Target, thymidylate kinase from Treponema: MVLENFIVFEGIDGAGTTTQLEILKSRTPEFLFTAEPTSSETGKFLRKMLKGEIQVTNETAAYIFAADRNEHINGNCIIEENKLITGIKSACEKGKIVVSDRYLFSSLAYQSIDCSPEIPRTLNKFFPLPRLLFFFDIEPEISLKRISSRGQKEIYEKIDFLKRTKEEYEKVLAEYNGTEISKGMKIVRIDATADKEKISRKIEEEINSIYKIF

Starting design, a 93-residue minibinder: MSFREMFEEFIRENIAALEAEGSPKALRLANLLREALAEAMEVDENEPKLGIFKEDEENGVFVVVVFNADEGEMSVHLYDEDEGLAGKNRRKR

Predicted structure:
């Protein structure tokens, strides 16, 4: 199922998805903006885990990301005016355009490195798809600027992880391109190495082609 | 010549190309590559994998050099904050 008013930004770490979400927010404040992990209790757990404050198995992490995503879709975890007020599905049904920084594609890409790829795919197969998926295509070496690293081996290992993650993203995009499951979803590849204004204009053009807002 | 020596020479080739271009940006990138080369020469010669990041924050440019002896691969990446990817050169054994 595709949610017609749902837009997703995806990319490896450092691709600039958050920056572009902020630019779009400044230009279309009537859209509802959100991110995963969410601000819910599952999202707070995930943020602690990502900081290294909590250690769980890779599979447990995959389950909790999926649980957090369910709260994102079906719960009331999106914040407006400092309150939890809606979920993605409810907002889209009310005619809001919802833009999420990351979604199930992050799980399929990142979790396939340390889990059997079937685990994130099974956990996420029943969630709705966006009408527009923006994939921020950046070379891993360039995304490094946005990631703190100091040692030569540490830098190499981060680049290698980002390369493997990008490879998994490419598999995910191919699986969702022109398939029955993805019918009605458009994938837009963004050259994330371009300047920020050029990227933001491309995003606006693609949104306008569907919603006629710009 | 060893694969590490080939990497050092590859970085020197990139420096020479940037200096021949001679624009202020190219010269800044060349200087960052010189810093990366100096660091690469201090790493244990037998280290099979390394990455080095050098940045000129004031002028919005950075470089990344990557070496993997196990895969026979090396690369130089040049980035300018205002223009994006300014150059990428890759060599494989």
């Amino acid at each position: 199922m595709v949610l017609e008013n749902f837009i997703v930004f995806e990319g490896i770490d450092g691709a600039g998805t958050t920056t572009q979400l902020e630019i779009l927010k400044s230009r279309t404040p009537e859209f509802l903006f959100t991110a995963e992990p969410t601000s819910s209790e599952t999202g707070k757990f995930l943020r602690k885990m990502l900081k290294g404050e909590i250690q769980v198995t890779n599979e447990t992490a995959a389950y909790i990301f999926a649980a957090d995503r369910n709260e994102h879709i079906n719960g009331n975890c999106i914040i407006e005016e400092n309150k939890l007020i809606t979920g993605i599905k409810s907002a889209c049904e009310k005619g809001k355009i919802v833009v999420s920084d990351r979604y199930l594609f992050s799980s399929l890409a990142y979790q396939s490195i340390d889990c059997s790829p079937e685990i994130p795919r099974t956990l996420n197969k029943f969630f709705p798809l966006p009408r527009l998926l923006f994939f921020f295509d950046i070379e891993p070496e360039i995304s490094l600027k946005r990631i703190s690293s100091r040692g030569q081996k540490e830098i190499y290992e981060k680049i290698d992880f980002l390369k493997r993650t990008k490879e998994e993203y490419e598999k995910v995009l191919a699986e969702y391109n022109g398939t029955e499951i993805s019918k009605g979803m458009k994938i837009v590849r963004i050259d994330a190495t371009a300047d920020k204004e050029k990227i933001s204009r491309k995003i606006e053009e693609e949104i306008n082609s569907i919603y006629k807002i710009f | 010549m060893s694969f590490r020596e080939m990497f050092e020479e590859f970085i020197r080739e990139n420096i020479a190309a940037l200096e021949a271009e001679g624009s202020p940006k190219a010269l800044r990138l060349a200087n960052l590559l010189r810093e990366a080369l100096a660091e690469a020469m201090e790493v244990d010669e037998n280290e099979p994998k390394l990455g080095i990041f050098k940045e000129d924050e004031e002028n919005g440019v950075f470089v990344v050099v990557v070496f993997n002896a196990d895969e026979g691969e090396m690369s130089v990446h040049l980035y300018d904050e205002d223009e994006g990817l300014a150059g990428k050169n890759r060599r494989k054994r």

The binder laid a four-stranded sheet against a target loop (Glu139 to Ser148) and the adjoining helix (Gln152, Ile155, Tyr156). Residues numbered above 93 are the target's, and all others are the binder's. Every structure and effect here was computed, and none was checked by experiment. "The parent" means the best design at that point.

## Variant 1

Phe53→Met and Leu85→Phe replaced side chains resting on the target's Lys145 and Ile142, respectively. Predicted affinity held about level. Met53 added Leu144 and Glu81 gained a salt bridge to Lys145, while Phe85 made no lasting contact, so gains and losses may have cancelled.

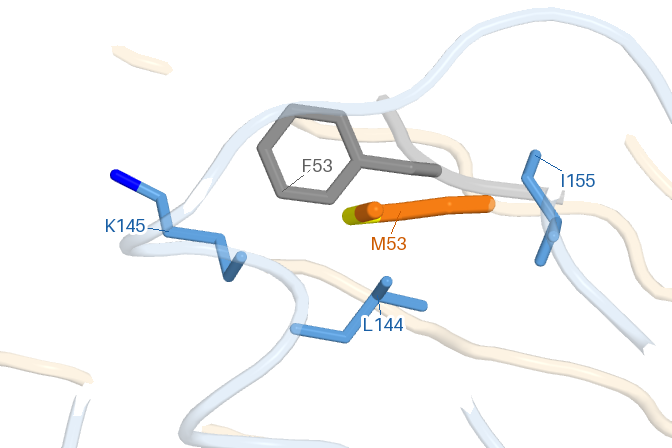
Phe53→Met near Leu144 and Lys145, with the old side chain gray, the new one orange and target residues blue. Throughout, dashed lines are the polar contacts of just the one model drawn; the text follows the consensus of the predictions, so the two can differ.

## Variant 2

Val64→Ala and Ser75→Gly trimmed two residues facing Glu141, which the valine pressed against and the serine only grazed. Predicted affinity fell sharply, and no reliable bound arrangement emerged. Lost packing or a floppier strand could have been responsible.

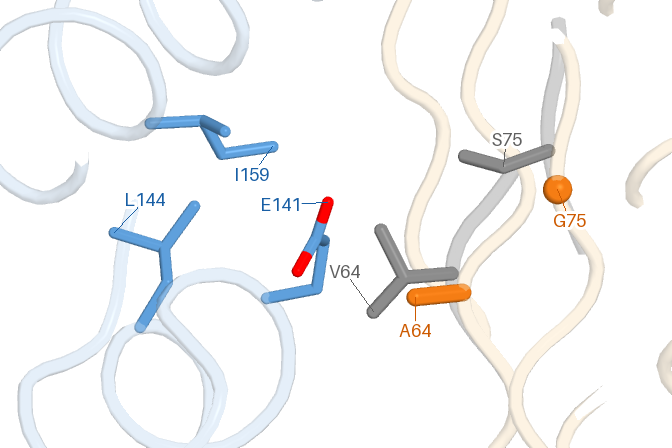
Val64→Ala and Ser75→Gly near target Glu141 and Leu144.

## Variant 3

Asn68→Arg replaced a hydrogen-bond partner of Tyr156, and Tyr79→Arg removed a ring lying on Ile142. The modelled interface deteriorated badly, leaving the binder's placement uncertain. Long, charged side chains probably suited one or both spots poorly.

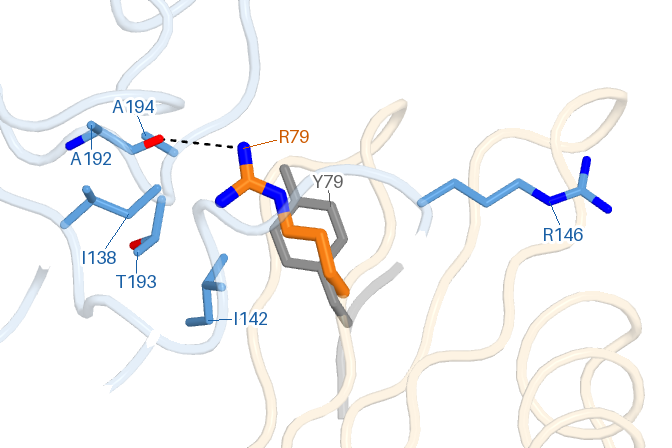
Tyr79→Arg near target Ile142 and Thr193.

## Variant 4

Val64→Thr and His77→Phe changed two residues packed against Glu141. Predicted binding was essentially unchanged, although the threonine hydroxyl hydrogen-bonded to Glu141's backbone and Phe77 also reached Glu139. The extra contacts brought no evident benefit.

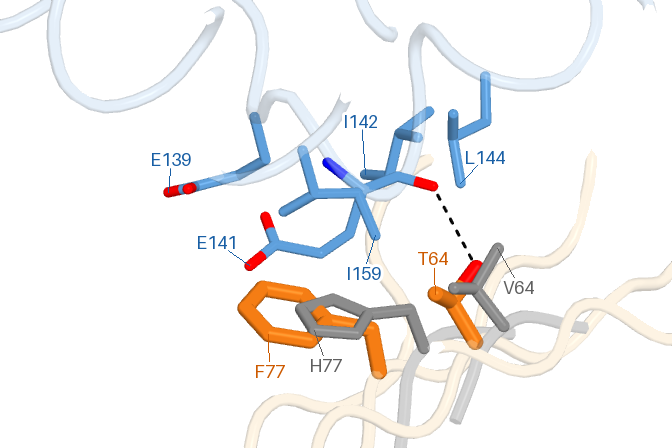
His77→Phe and Val64→Thr near target Glu139 and Glu141.

## Variant 5

Gly51→Glu put a side chain where strand 1 formed a backbone hydrogen bond with Gln152, and Val64→Ile enlarged a contact with Glu141. The pair was predicted to weaken binding greatly. Without a dependable complex, crowding against the target helix was only a plausible explanation.

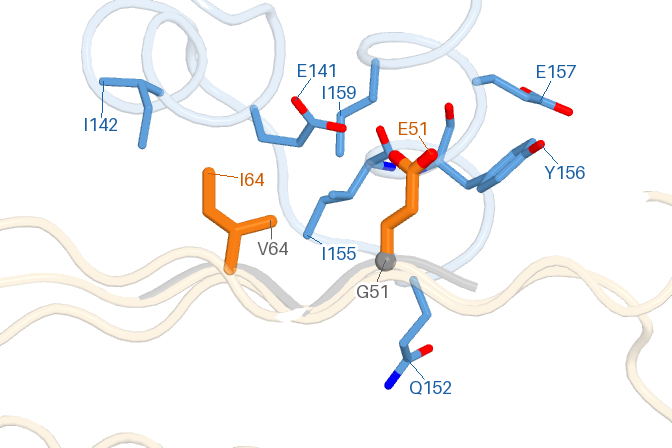
Gly51→Glu and Val64→Ile overlaid on the parent's pose, near target Glu141, Gln152 and Tyr156.

## Variant 6

Val64→Thr and His77→Trp again altered the two residues on Glu141. Predicted affinity rose, and this became the parent. Thr64 bonded to Glu141's backbone, while Trp77 spanned Glu139, Glu141 and Ile142. Only position 77 differed from variant 4, suggesting that the broader ring covered the loop better in this setting.

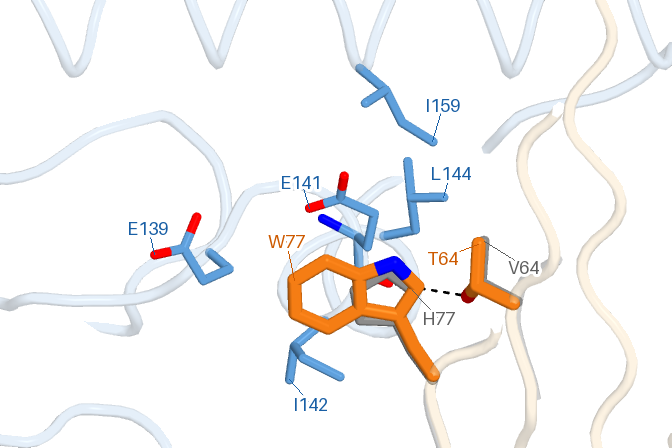
His77→Trp and Val64→Thr near target Glu139, Glu141 and Ile142.

## Variant 7

Phe67→Glu changed a residue that just brushed Tyr156, and Leu85→His one that rested on Ile142. The modelled interface was about as good as before. Glu67 stayed peripheral and His85 merely skimmed Thr193. New contacts from Ala86 to Ile142, Tyr79 to Thr193 and Glu81 to Lys145 may have compensated.

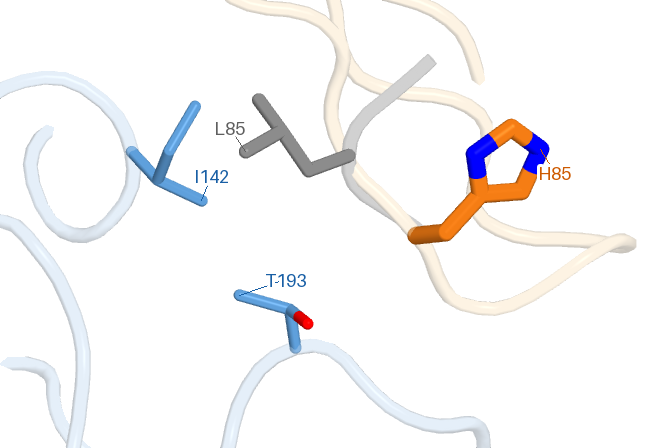
Leu85→His near target Ile142 and Thr193.

## Variant 8

Gly51→Leu and Val66→Phe added bulk at the backbone bond to Gln152 and the contact with Tyr156. They were predicted to impair binding severely, and no trustworthy pose was found. Either could have held the sheet away from the helix.

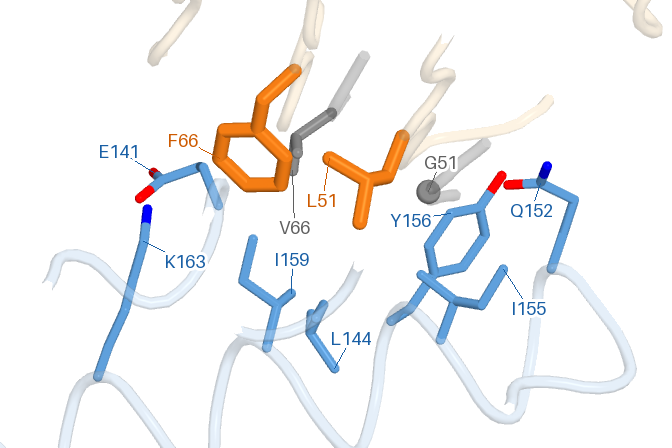
Gly51→Leu and Val66→Phe near target Gln152, Ile155 and Tyr156.

## Variant 9

Gly51→Ala added a methyl group beside the bond to Gln152, while Trp77→Tyr shrank the ring covering Glu139, Glu141 and Ile142. Predicted affinity fell. Yet Ala51 kept the bond and touched Ile155 and Tyr156, Tyr77 kept all three partners, and Lys88 gained a salt bridge to Glu139. The contacts did not explain the decline, though even a methyl may have been a tight fit.

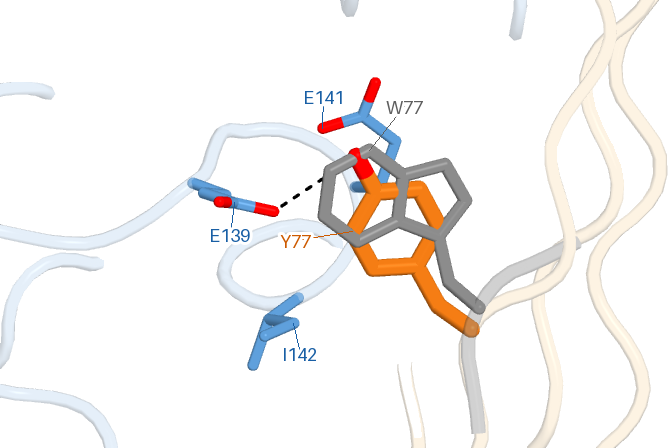
Trp77→Tyr near target Glu139, Glu141 and Ile142.

## Variant 10

Lys49→Arg, Leu50→Phe and Trp77→Phe changed residues on Tyr156, Gln152 and the Glu139 to Ile142 stretch, respectively. There was little change in predicted affinity. All three kept their partners, Glu47 reached Lys153, and Lys88 paired with Glu139. In this company, phenylalanine apparently sufficed at 77.

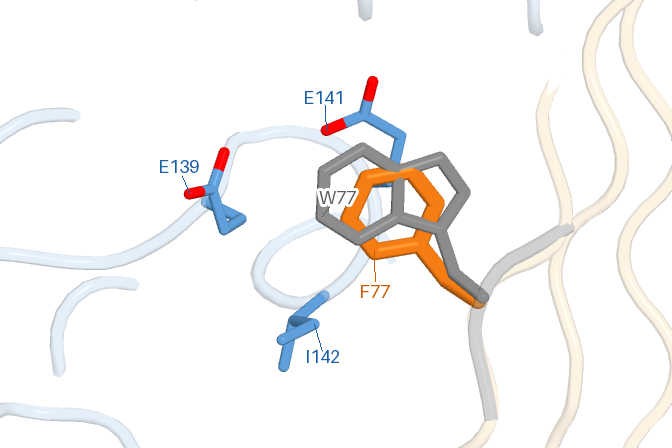
Trp77→Phe near target Glu139, Glu141 and Ile142.

## Variant 11

Ile52→Leu, Phe62→Ala and Asn68→Ile altered the packing on Gln152, the cover over Ile142 and the hydrogen bond to Tyr156. Predicted affinity plunged, with no convincing docked structure. Alanine offers little surface and isoleucine's side chain cannot hydrogen-bond, but the effects could not be separated.

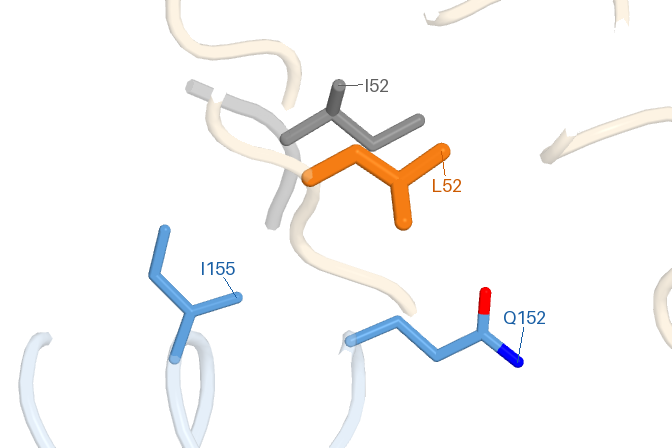
Ile52→Leu near target Gln152 and Ile155.

## Variant 12

Ile52→Gln made a contact with Gln152 polar, and Phe62→Trp enlarged the ring on Ile142. The modelled interface deteriorated markedly. Gln52 still touched Gln152, while Trp62 bonded to Ile142's backbone and packed against Lys145 instead. Glu39 traded its packing and original hydrogen bond with Gln152 for a backbone one, hinting at a less favorable seating.

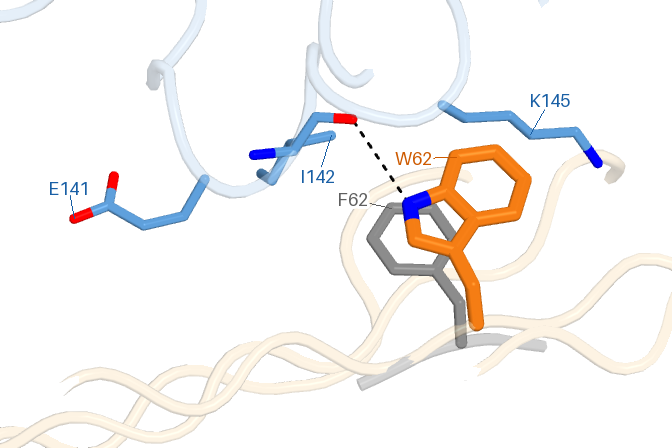
Phe62→Trp near target Ile142 and Lys145.

## Variant 13

Glu45→Lys reversed a loop charge with no persistent target contact, and Phe62→Met replaced the ring on Ile142. Together they were predicted to boost binding greatly, giving a new parent. Lys45 stayed clear of the target, Met62 kept Ile142, and Tyr79 gained Thr193. Flexible methionine may have fitted the loop better, but these contacts hardly explained so large a gain, and charge could have contributed.

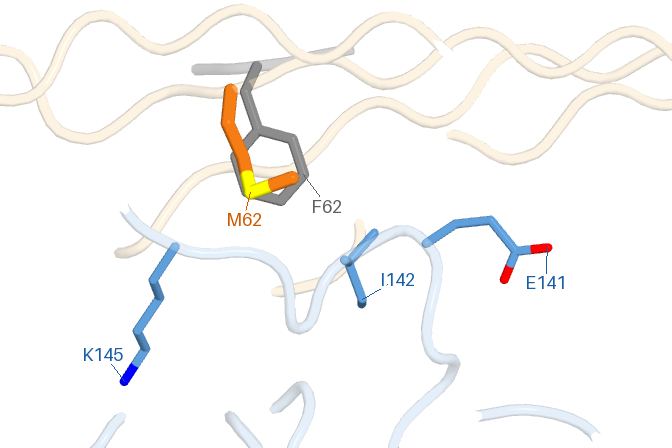
Phe62→Met near target Ile142 and Lys145.

## Variant 14

Lys25→Thr lay away from the interface, Lys49→Arg changed a residue on Tyr156, and Phe53→Ile one on Leu144. The modelled interface improved, and all three were carried forward. Thr25 stayed out of contact and Arg49 kept Tyr156. Ile53 now met Ile147, Ser148 and Ile155, while Glu55 packed against Lys145 and bonded to Arg146's backbone. A compact hydrophobe nestling between loop and helix seemed the likeliest cause, though it was not tested alone.

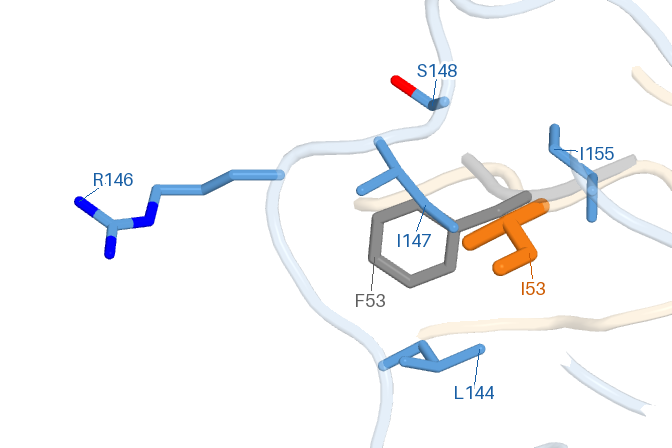
Phe53→Ile near target Ile147, Ser148 and Ile155.

## Variant 15

Glu55→Asp shortened the side chain reaching Lys145 and Arg146, while Val66→Trp and Asn68→Phe put rings in place of two small partners of Tyr156. Predicted affinity dropped steeply, and the binder had no well-defined position. Lost reach and overcrowding were both possible causes.

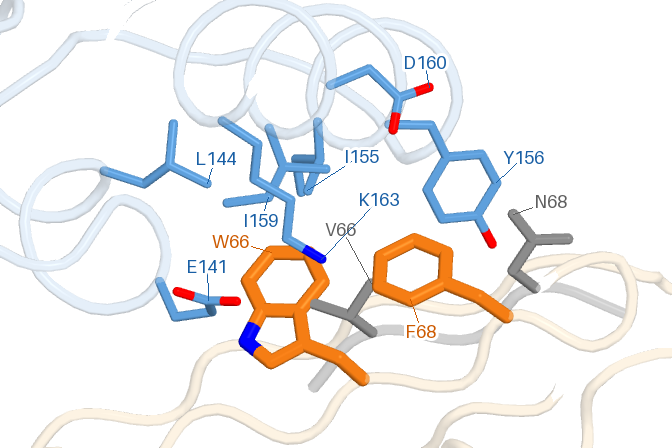
Val66→Trp and Asn68→Phe near target Tyr156 and Ile159.

## Variant 16

Val66→Trp and Asn68→Phe were made at the Tyr156 contact with Glu55 left intact. The pair was predicted to diminish binding drastically, again without a credible pose. The rings were therefore enough on their own, probably by crowding Tyr156 and removing its hydrogen-bond partner.

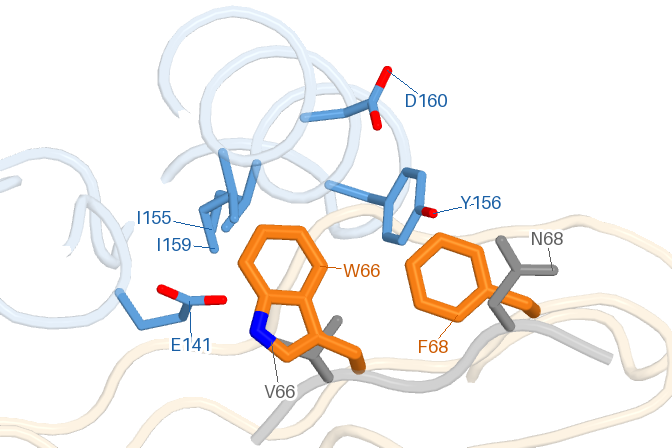
Val66→Trp and Asn68→Phe overlaid on the parent's pose, near target Tyr156 and Ile159.

## Variant 17

Val43→Asn, Ile53→His and Trp77→Asn put polar groups at the contacts with Gln152, the Ile147/Ser148/Ile155 patch and the Glu139 to Ile142 stretch. Predicted affinity fell a long way. Asn43 hydrogen-bonded to Gln152 and Lys88 paired with Glu139, but His53 touched only Leu144, Asn77 kept only Glu141, and Glu55 no longer packed against Lys145. The new polar bonds apparently could not make up for the lost packing.

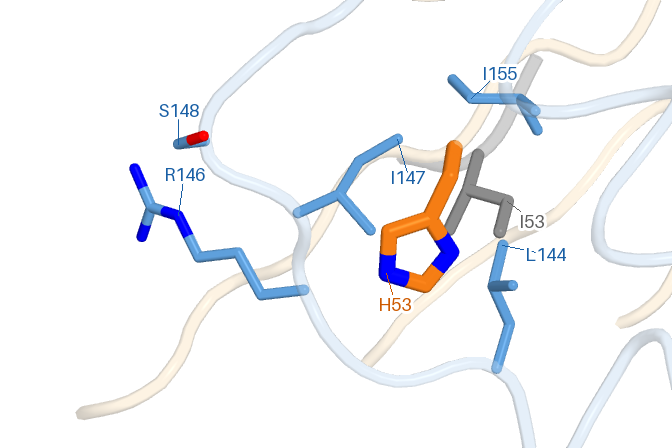
Ile53→His near target Leu144, Ile147 and Ile155.

## What the target wanted

Variant 14 was the best design overall, with a confidently modelled interface and far stronger predicted binding than the start. It carried Lys25→Thr, Glu45→Lys, Lys49→Arg, Phe53→Ile, Phe62→Met, Val64→Thr and His77→Trp.

Final sequence: MSFREMFEEFIRENIAALEAEGSPTALRLANLLREALAEAMEVDKNEPRLGIIKEDEENGVMVTVVFNADEGEMSVWLYDEDEGLAGKNRRKR

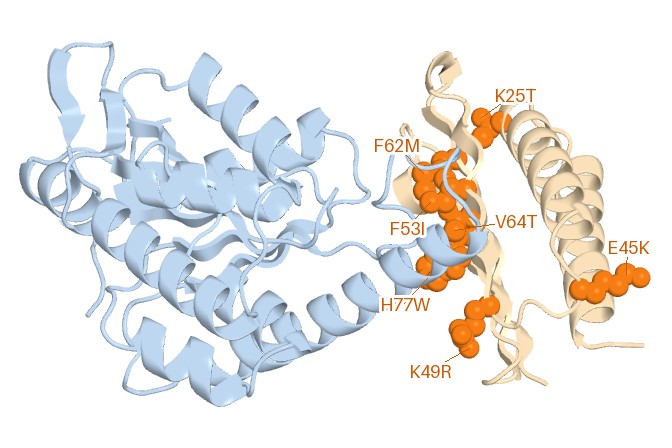
The final complex, with the target pale blue, the binder pale orange and side chains that differ from the start as orange spheres.

Along the target loop, the predictions favored nonpolar cover: a broad aromatic, such as tryptophan, at 77 over Glu139 to Ile142, with Met62 and Tyr79 on Ile142. They also favored a branched hydrophobe at 53 against Ile147 and Ile155. Thr64 and Glu55 supplied hydrogen bonds to the loop's backbone, while position 85 tolerated change.

At the target helix, the predictions favored a close fit. Gly51 bonded to Gln152, with Glu39, Val43, Leu50 and Ile52 around it, while the small Val66 and hydrogen-bonding Asn68 met Tyr156 alongside lysine or arginine at 49. Since swaps always came in groups, the warnings apply to combinations. The predictions disfavored those with any side chain at 51, bulk at 66 and 68, alanine or tryptophan at 62, or polar replacements for Ile53 and Trp77.